The binder covered a surface of the HEPN domain-containing protein from Thermus where helices meet a loop. Prolines, a tyrosine and other nonpolar side chains lined this patch, with charged groups, mostly acidic, around them.

Target sequence: MPREATDPLAWLVRAKSSLARARAGRISPEVLWEEPCFDAQQAAEKALKALLVALGIPFPKTHDLERLLELIRPRIPVPLELEALVRLNPFAVASRYPGDLPEATEEDWREALALAERAVAWVEEVLKSSRG

Starting sequence of the 67-residue minibinder: GLLSVSQAAKFLQYLAMSGGGKEKDIRIAVNSLKEKATEEKFYKYVDMAYKYFPEEDKEIALKYANQ

Computed backbone of the complex, before any changes:
Amino acid sequence: MPREATDPLAWLVRAKSSLARARAGRISPEVLWEEPCFDAQQAAEKALKALLVALGIPFPKTHDLERLLELIRPRIPVPLELEALVRLNPFAVASRYPGDLPEATEEDWREALALAERAVAWVEEVLKSSRG
Amino acid sequence: GLLSVSQAAKFLQYLAMSGGGKEKDIRIAVNSLKEKATEEKFYKYVDMAYKYFPEEDKEIALKYANQ
């Protein structure tokens, strides 16, 4: 994908779209909590990618939030509470694990959503203050 | 803060199959299972992840499992 077609605002729009899906939670009883937890992980991932694009830092195709944070840390201090973002990684790759792991819960969703909200808010704050 | 049993089991498995993790992350996953899971589930989930850890991370997982 050409670098010109990838801009921070486009990534942030996609992050906010994923965040909105995460906020909806289970929209029916048939939806597993894994689904909005995945959406929360996606929101954080896209937000971090928006920031990386804005910083001009290339990044690999990855769902690994810690890898993305490692690329950011040399440039910008990462809020301490976002060090927990790595805990969302399993939601992006759960289908590759042994099938005997327990299902996600409403509590898992609330925690994942809170982290995603903080990540998106942090990136928006950084992008706003870097205009100058 | 401690993770739920579901999140801790998944996080521990993720760390193991991703080639290991930071000691702090292994610690929180193992301690969360120890505090919140039944004894049967604790050993089940630790054993499921254990075989995938690099050797040095196996020592870390055992350290916290045995506290």

All structures here, and all gains, losses and ties, were computed rather than measured.

The first design swapped Y to H at position 14, in the binder's first helix, and ranked worse than the start. Tyrosine had hydrogen-bonded to target N89 and lain against N89, P90, V93 and Y97. The smaller histidine ring bonded to target Y97 instead and lost V93, which suggests that it filled the site less completely.

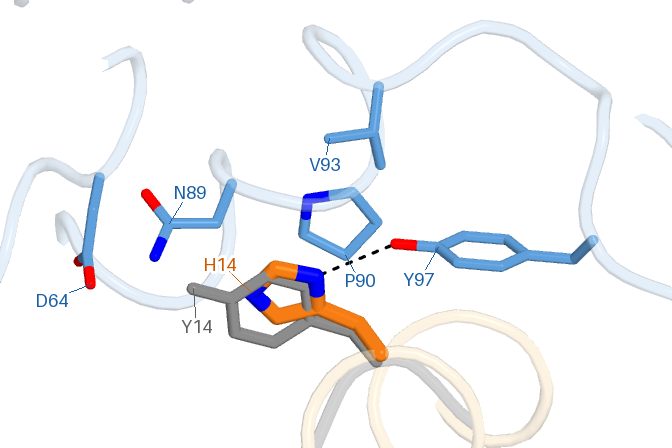
Y to H at position 14 beside target N89, P90, V93 and Y97, with the old side chain gray, the new one orange and target residues blue. The close-ups each come from a single predicted structure, whose polar contacts are dashed; only those that persist from model to model count as bonds in the text.

Swapping G to S at position 1 left predicted binding about the same. The glycine at the binder's tip had grazed target R87, and serine formed a backbone hydrogen bond to it, apparently of little value. The start remained the running best.

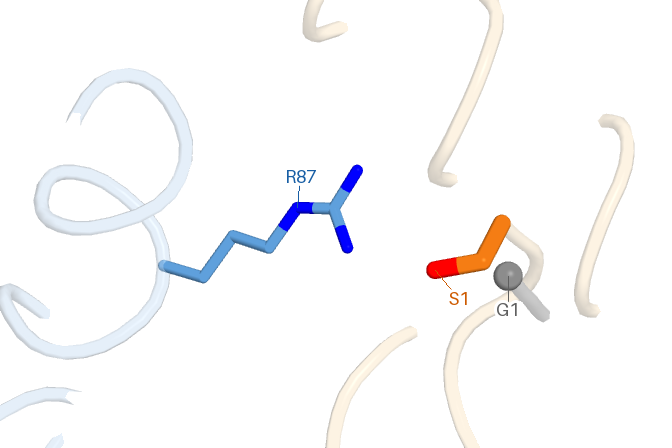
G to S at position 1, beside target R87.

A swap of Q to G at position 7, in the first helix, was predicted to boost binding greatly. Glutamine had only brushed target R87 and D108, whereas glycine hydrogen-bonded to D108 through its backbone. Binder K10 also gained target A104, although S6 lost a bond to target P102 and Y14 its packing against target Y97. Glycine usually destabilizes a helix, but removing the side chain may have let the helix's first turn approach the acidic group. This design became the running best.

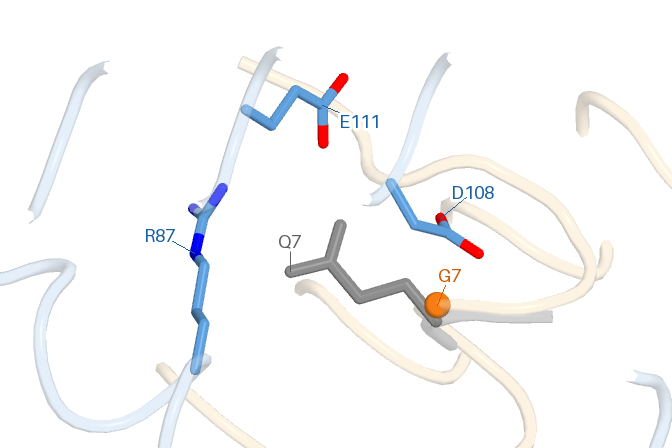
Q to G at position 7, with target R87, D108 and E111.

The next design combined K to R at position 10 with K to E at position 44 and was inferior by the score. Arginine kept the salt bridge to target E34 and the bond to the P102 backbone, but lost A104. In the third helix, glutamate gave up lysine's packing and salt bridge with target D100. Placing an acid near an acid was a plausible cost, though neither swap was tested alone.

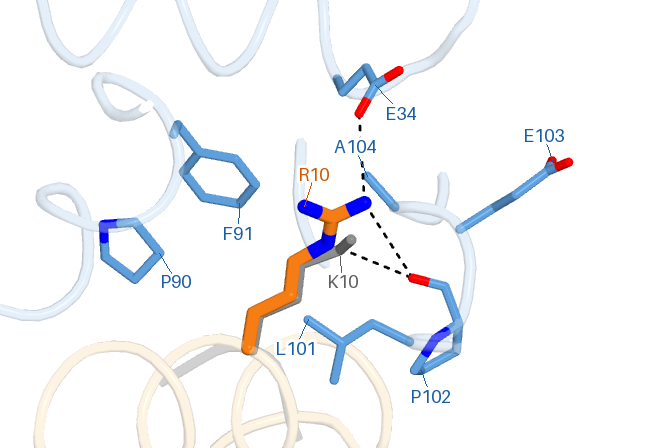
K to R at position 10, with target E34, F91, P102 and A104.

With M to E at position 17, the design ranked level with the running best. This first-helix methionine had rested on target Y97; glutamate instead hydrogen-bonded to S95 and the backbone of R96, and packed against R96. Binder Q13 meanwhile lost target Y97 and P98, so new polar contacts may simply have offset lost packing. The swap was not kept.

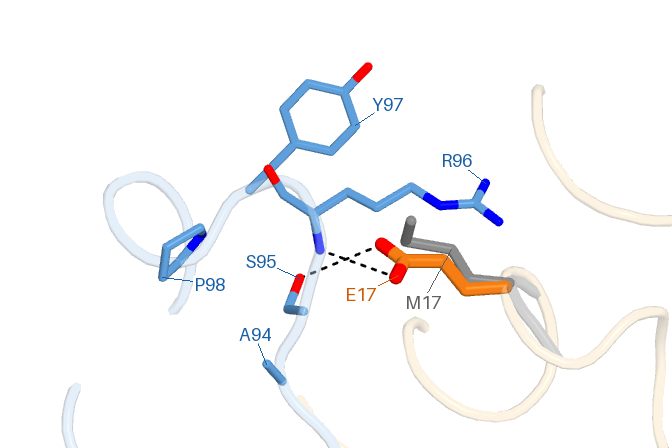
M to E at position 17, with target S95, R96 and Y97.

Changing M to R at position 48, in the third helix, was predicted to diminish binding. Methionine had lain along target P98, D100 and L101. Arginine replaced that packing with a salt bridge to D100 and a hydrogen bond to the G99 backbone. Nonpolar cover of this loop seemed worth more than another charge pair.

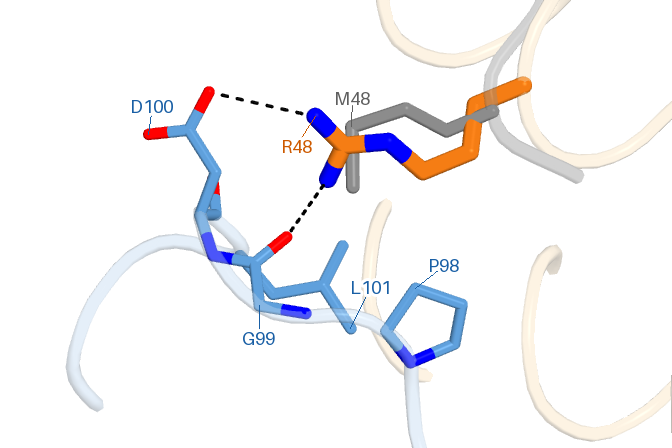
M to R at position 48, along target P98, G99, D100 and L101.

Three swaps together, L to E at position 3, K to M at position 24 and Y to F at position 45, ranked far worse. Glutamate abandoned leucine's packing against target R87 and sat near the acidic E107 and E111. Methionine lost lysine's salt bridge to target E83, while phenylalanine kept target P102 and added L101. The first two swaps looked costlier, but their effects could not be separated.

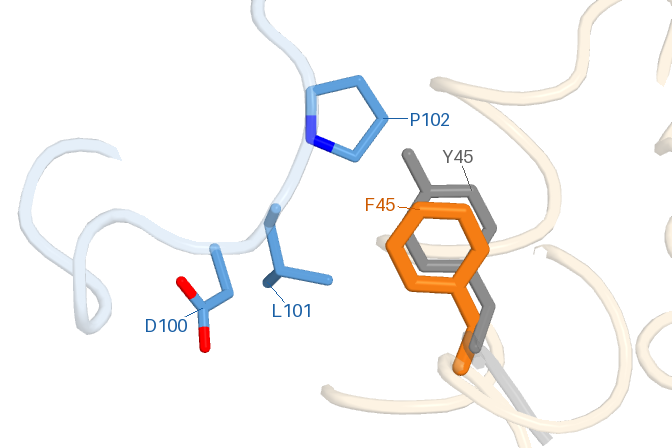
Y to F at position 45, with target D100, L101 and P102.

A design carrying G to N at position 20, K to R at position 36 and E to D at position 55 was superior by the score. Arginine, in the second helix, made the same salt bridge to target E107 as lysine had. Position 20, in a loop, and position 55, in the fourth helix, had no lasting contact with the target before or after. The contacts did not explain the gain, but all three swaps entered the running best.

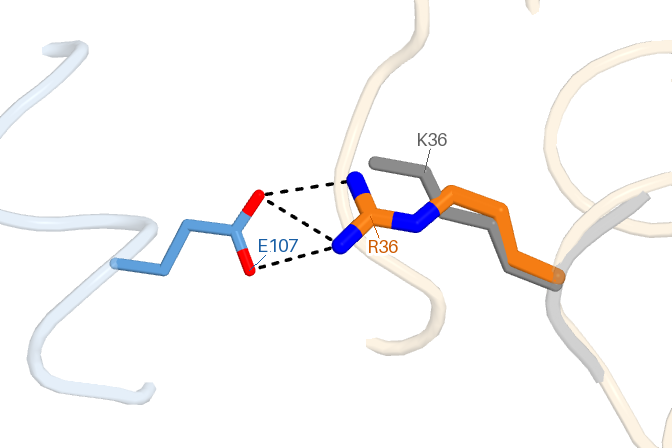
K to R at position 36, beside target E107.

Pairing K to I at position 10 with M to F at position 48 made little difference to the ranking. Isoleucine packed against target P90, giving up lysine's contacts with E34, F91, P102 and A104. Phenylalanine shifted the packing at position 48 from target D100 and L101 to P98 and G99. Neither swap was kept, though the tie suggested that the E34 salt bridge was dispensable.

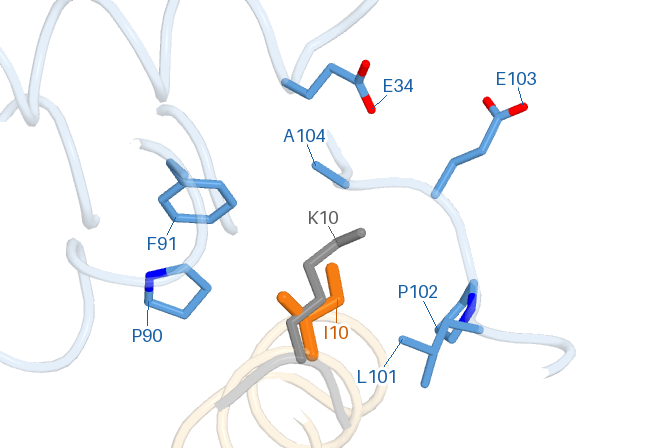
K to I at position 10, with target E34, P90, F91 and P102.

Swapping Y to L at position 14, K to S at position 22 and M to A at position 48 was predicted to diminish binding sharply. The old side chains had held three parts of the target: the stretch from N89 to Y97, the acidic E66, and the loop at D100 and L101. With all three shortened, the binder could no longer be placed reliably, perhaps because too much support had gone at once.

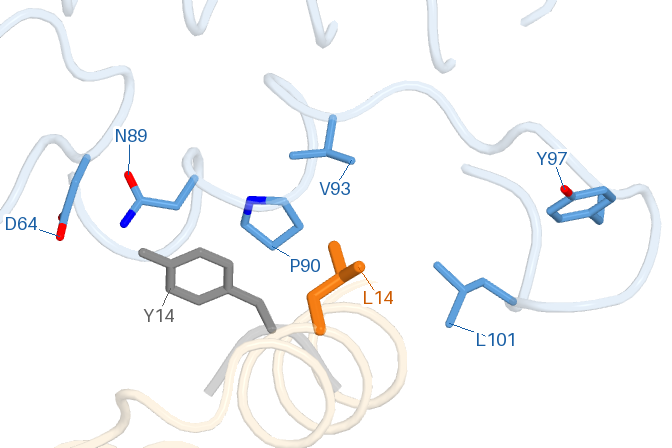
Y to L at position 14, with target N89, P90, V93 and Y97.

The design with K to L at position 10 and I to D at position 28 ranked better. Leucine traded lysine's contacts, including the bridge to target E34, for nonpolar packing against Y97 and L101. In the second helix, isoleucine had scarcely reached target R87, whereas aspartate formed a salt bridge with it. Binder S6 also gained a bond to target T105 while losing one to the E103 backbone. Either swap could have supplied the benefit, and both joined the running best.

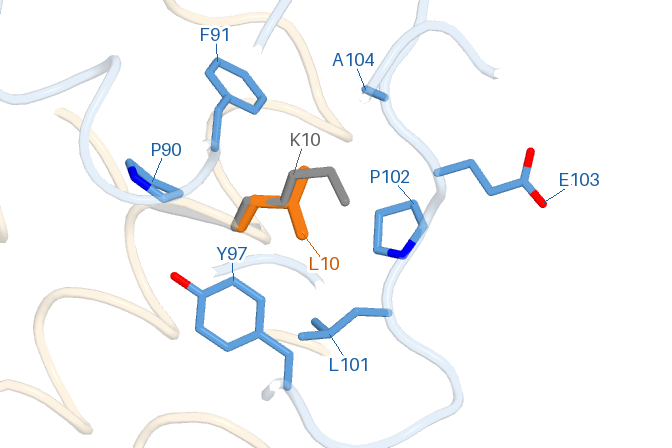
K to L at position 10, with target F91, Y97, L101 and A104.

On this new background, G to S at position 1 again tied by the score. Glycine already bonded to target R87 through its backbone, and serine did the same. A backbone contact needs no particular side chain, and glycine stayed.

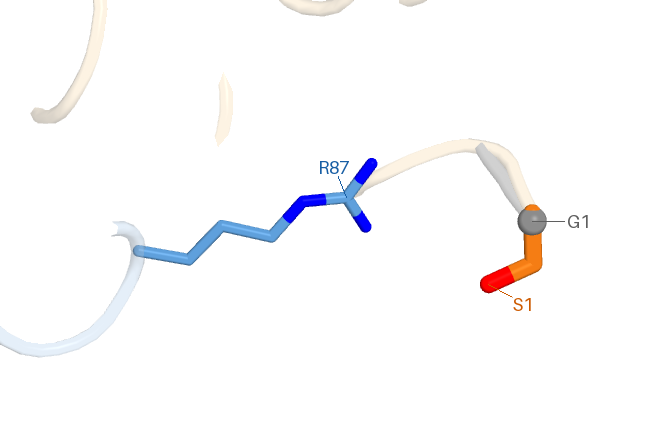
G to S at position 1, next to target R87.

Combining L to F at position 10, Q to K at position 13 and K to I at position 24 gave a design inferior by the score. Phenylalanine spread over target P90, F91, L101, P102 and A104 but left Y97. Lysine at position 13 bridged to target D100 while losing Y97 and P98, and isoleucine dropped a faint contact with target E83. Binder Y14 and M17 also lost target Y97, so uncovering that ring may have outweighed the additions.

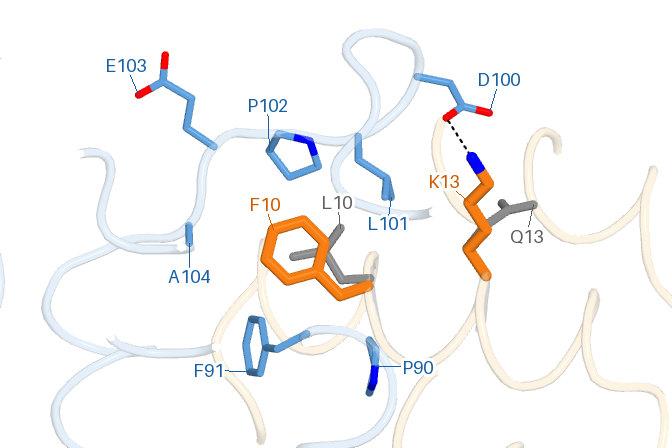
L to F at position 10 and Q to K at position 13, with target P90, F91, D100 and L101.

A design with L to Y at position 2 and Y to A at position 45 ranked far worse. The new tyrosine reached target R87, E107 and E111, where leucine had made no stable contact. Alanine, however, lost the old ring's packing against target L101 and P102, and binder S6 and A9 also came away from P102. The gains near the binder's tip probably could not repay the losses at this loop.

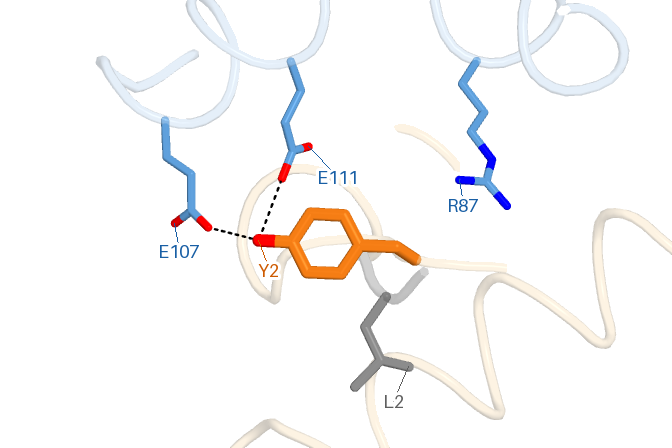
L to Y at position 2, with target R87, E107 and E111.

Swapping L to I at position 10 and N to R at position 20 left predicted binding essentially unchanged. Isoleucine kept target L101 and exchanged Y97 for P90 and A104. Arginine made a salt bridge to target D64, which asparagine had only skimmed. The effects may have been small or may have cancelled, and the running best stood.

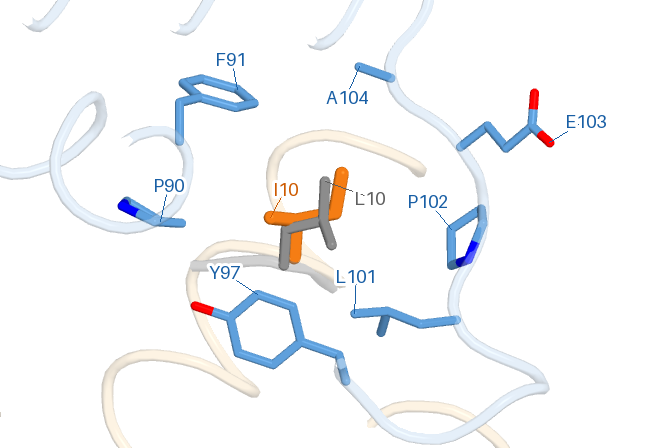
L to I at position 10, with target P90, Y97, L101 and A104.

Together, L to V at position 3, Y to W at position 14 and M to R at position 48 were far inferior by the score. Valine lay against target E111 instead of R87. Tryptophan reached target D64 but lost V93, Y97 and the hydrogen bond to N89, while arginine again bonded to target G99 and D100. Binder G1 and D28 lost their links to target R87, and R36 its bridge to target E107, suggesting a disturbance across the interface.

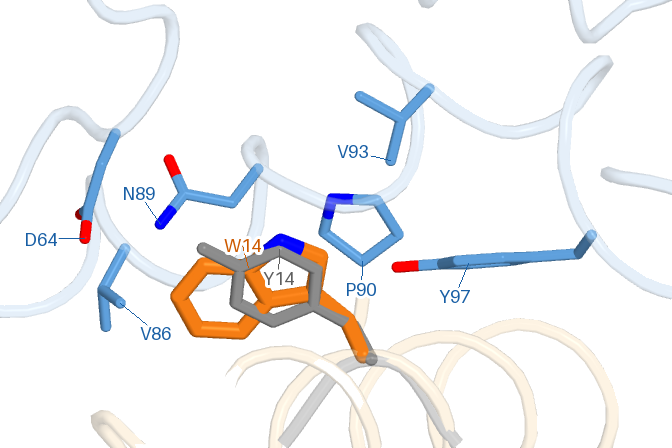
Y to W at position 14, with target D64, N89, P90, V93 and Y97.

Swapping S to R at position 4 and S to T at position 6 was predicted to diminish binding greatly. Both serines, at the entry to the first helix, had hydrogen-bonded to target D108. Arginine lost that bond; threonine kept it but merely packed against target T105, to which serine had bonded. Binder R36 also lost its bridge to target E107. Larger side chains seemed to fit this polar network poorly, though neither was tested alone.

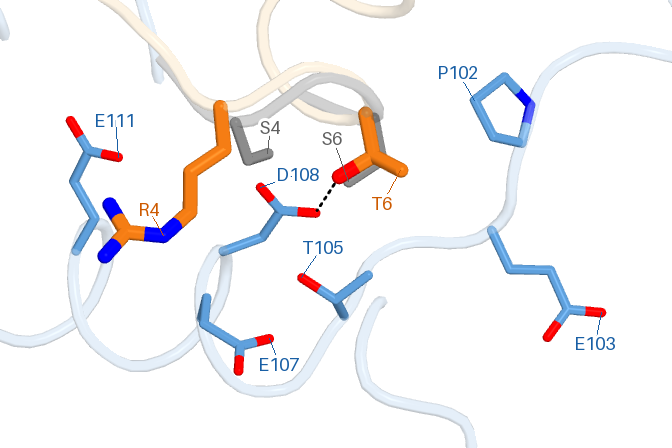
S to R at position 4 and S to T at position 6, with target P102, T105, E107 and D108.

The best design overall carried Q to G at position 7, K to L at position 10, G to N at position 20, I to D at position 28, K to R at position 36 and E to D at position 55. It ranked far better than the start, and its interface was predicted with confidence.

Final sequence: GLLSVSGAALFLQYLAMSGNGKEKDIRDAVNSLKERATEEKFYKYVDMAYKYFPDEDKEIALKYANQ

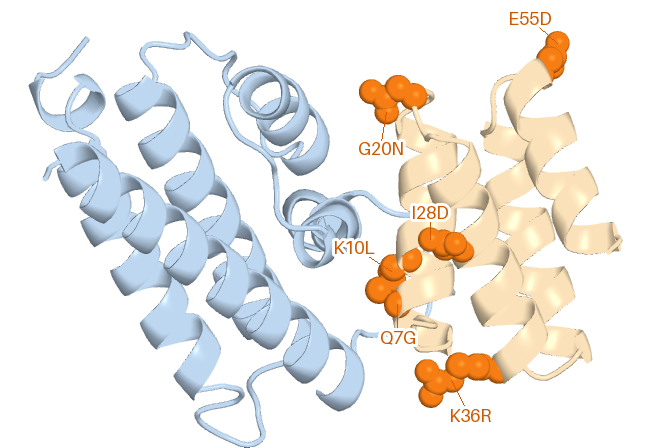
The final complex, with the target pale blue, the binder pale orange and side chains that differ from the start as orange spheres.

The predictions favored a binder whose first helix began with small residues facing target D108: serines at positions 4 and 6, and glycine at position 7, the only swap that improved the ranking when made alone. Farther along, they favored an aliphatic side chain at position 10 and tyrosine at position 14, which with binder F11, Q13 and M17 covered target P90, Y97 and L101. From the third helix, an aromatic ring at position 45 and a nonpolar side chain at position 48 suited the target loop from P98 to P102.

Around this core, the favored design matched charges, pairing binder K22, D28, R36 and K44 with target E66, R87, E107 and D100, respectively, while binder L3 lay against R87. Extra salt bridges did not reliably help. The predictions disfavored histidine at position 14 and arginine at position 48, as well as combinations that enlarged the two serines, replaced L3 or Y14, removed the ring at position 45 or reversed the charge at position 44.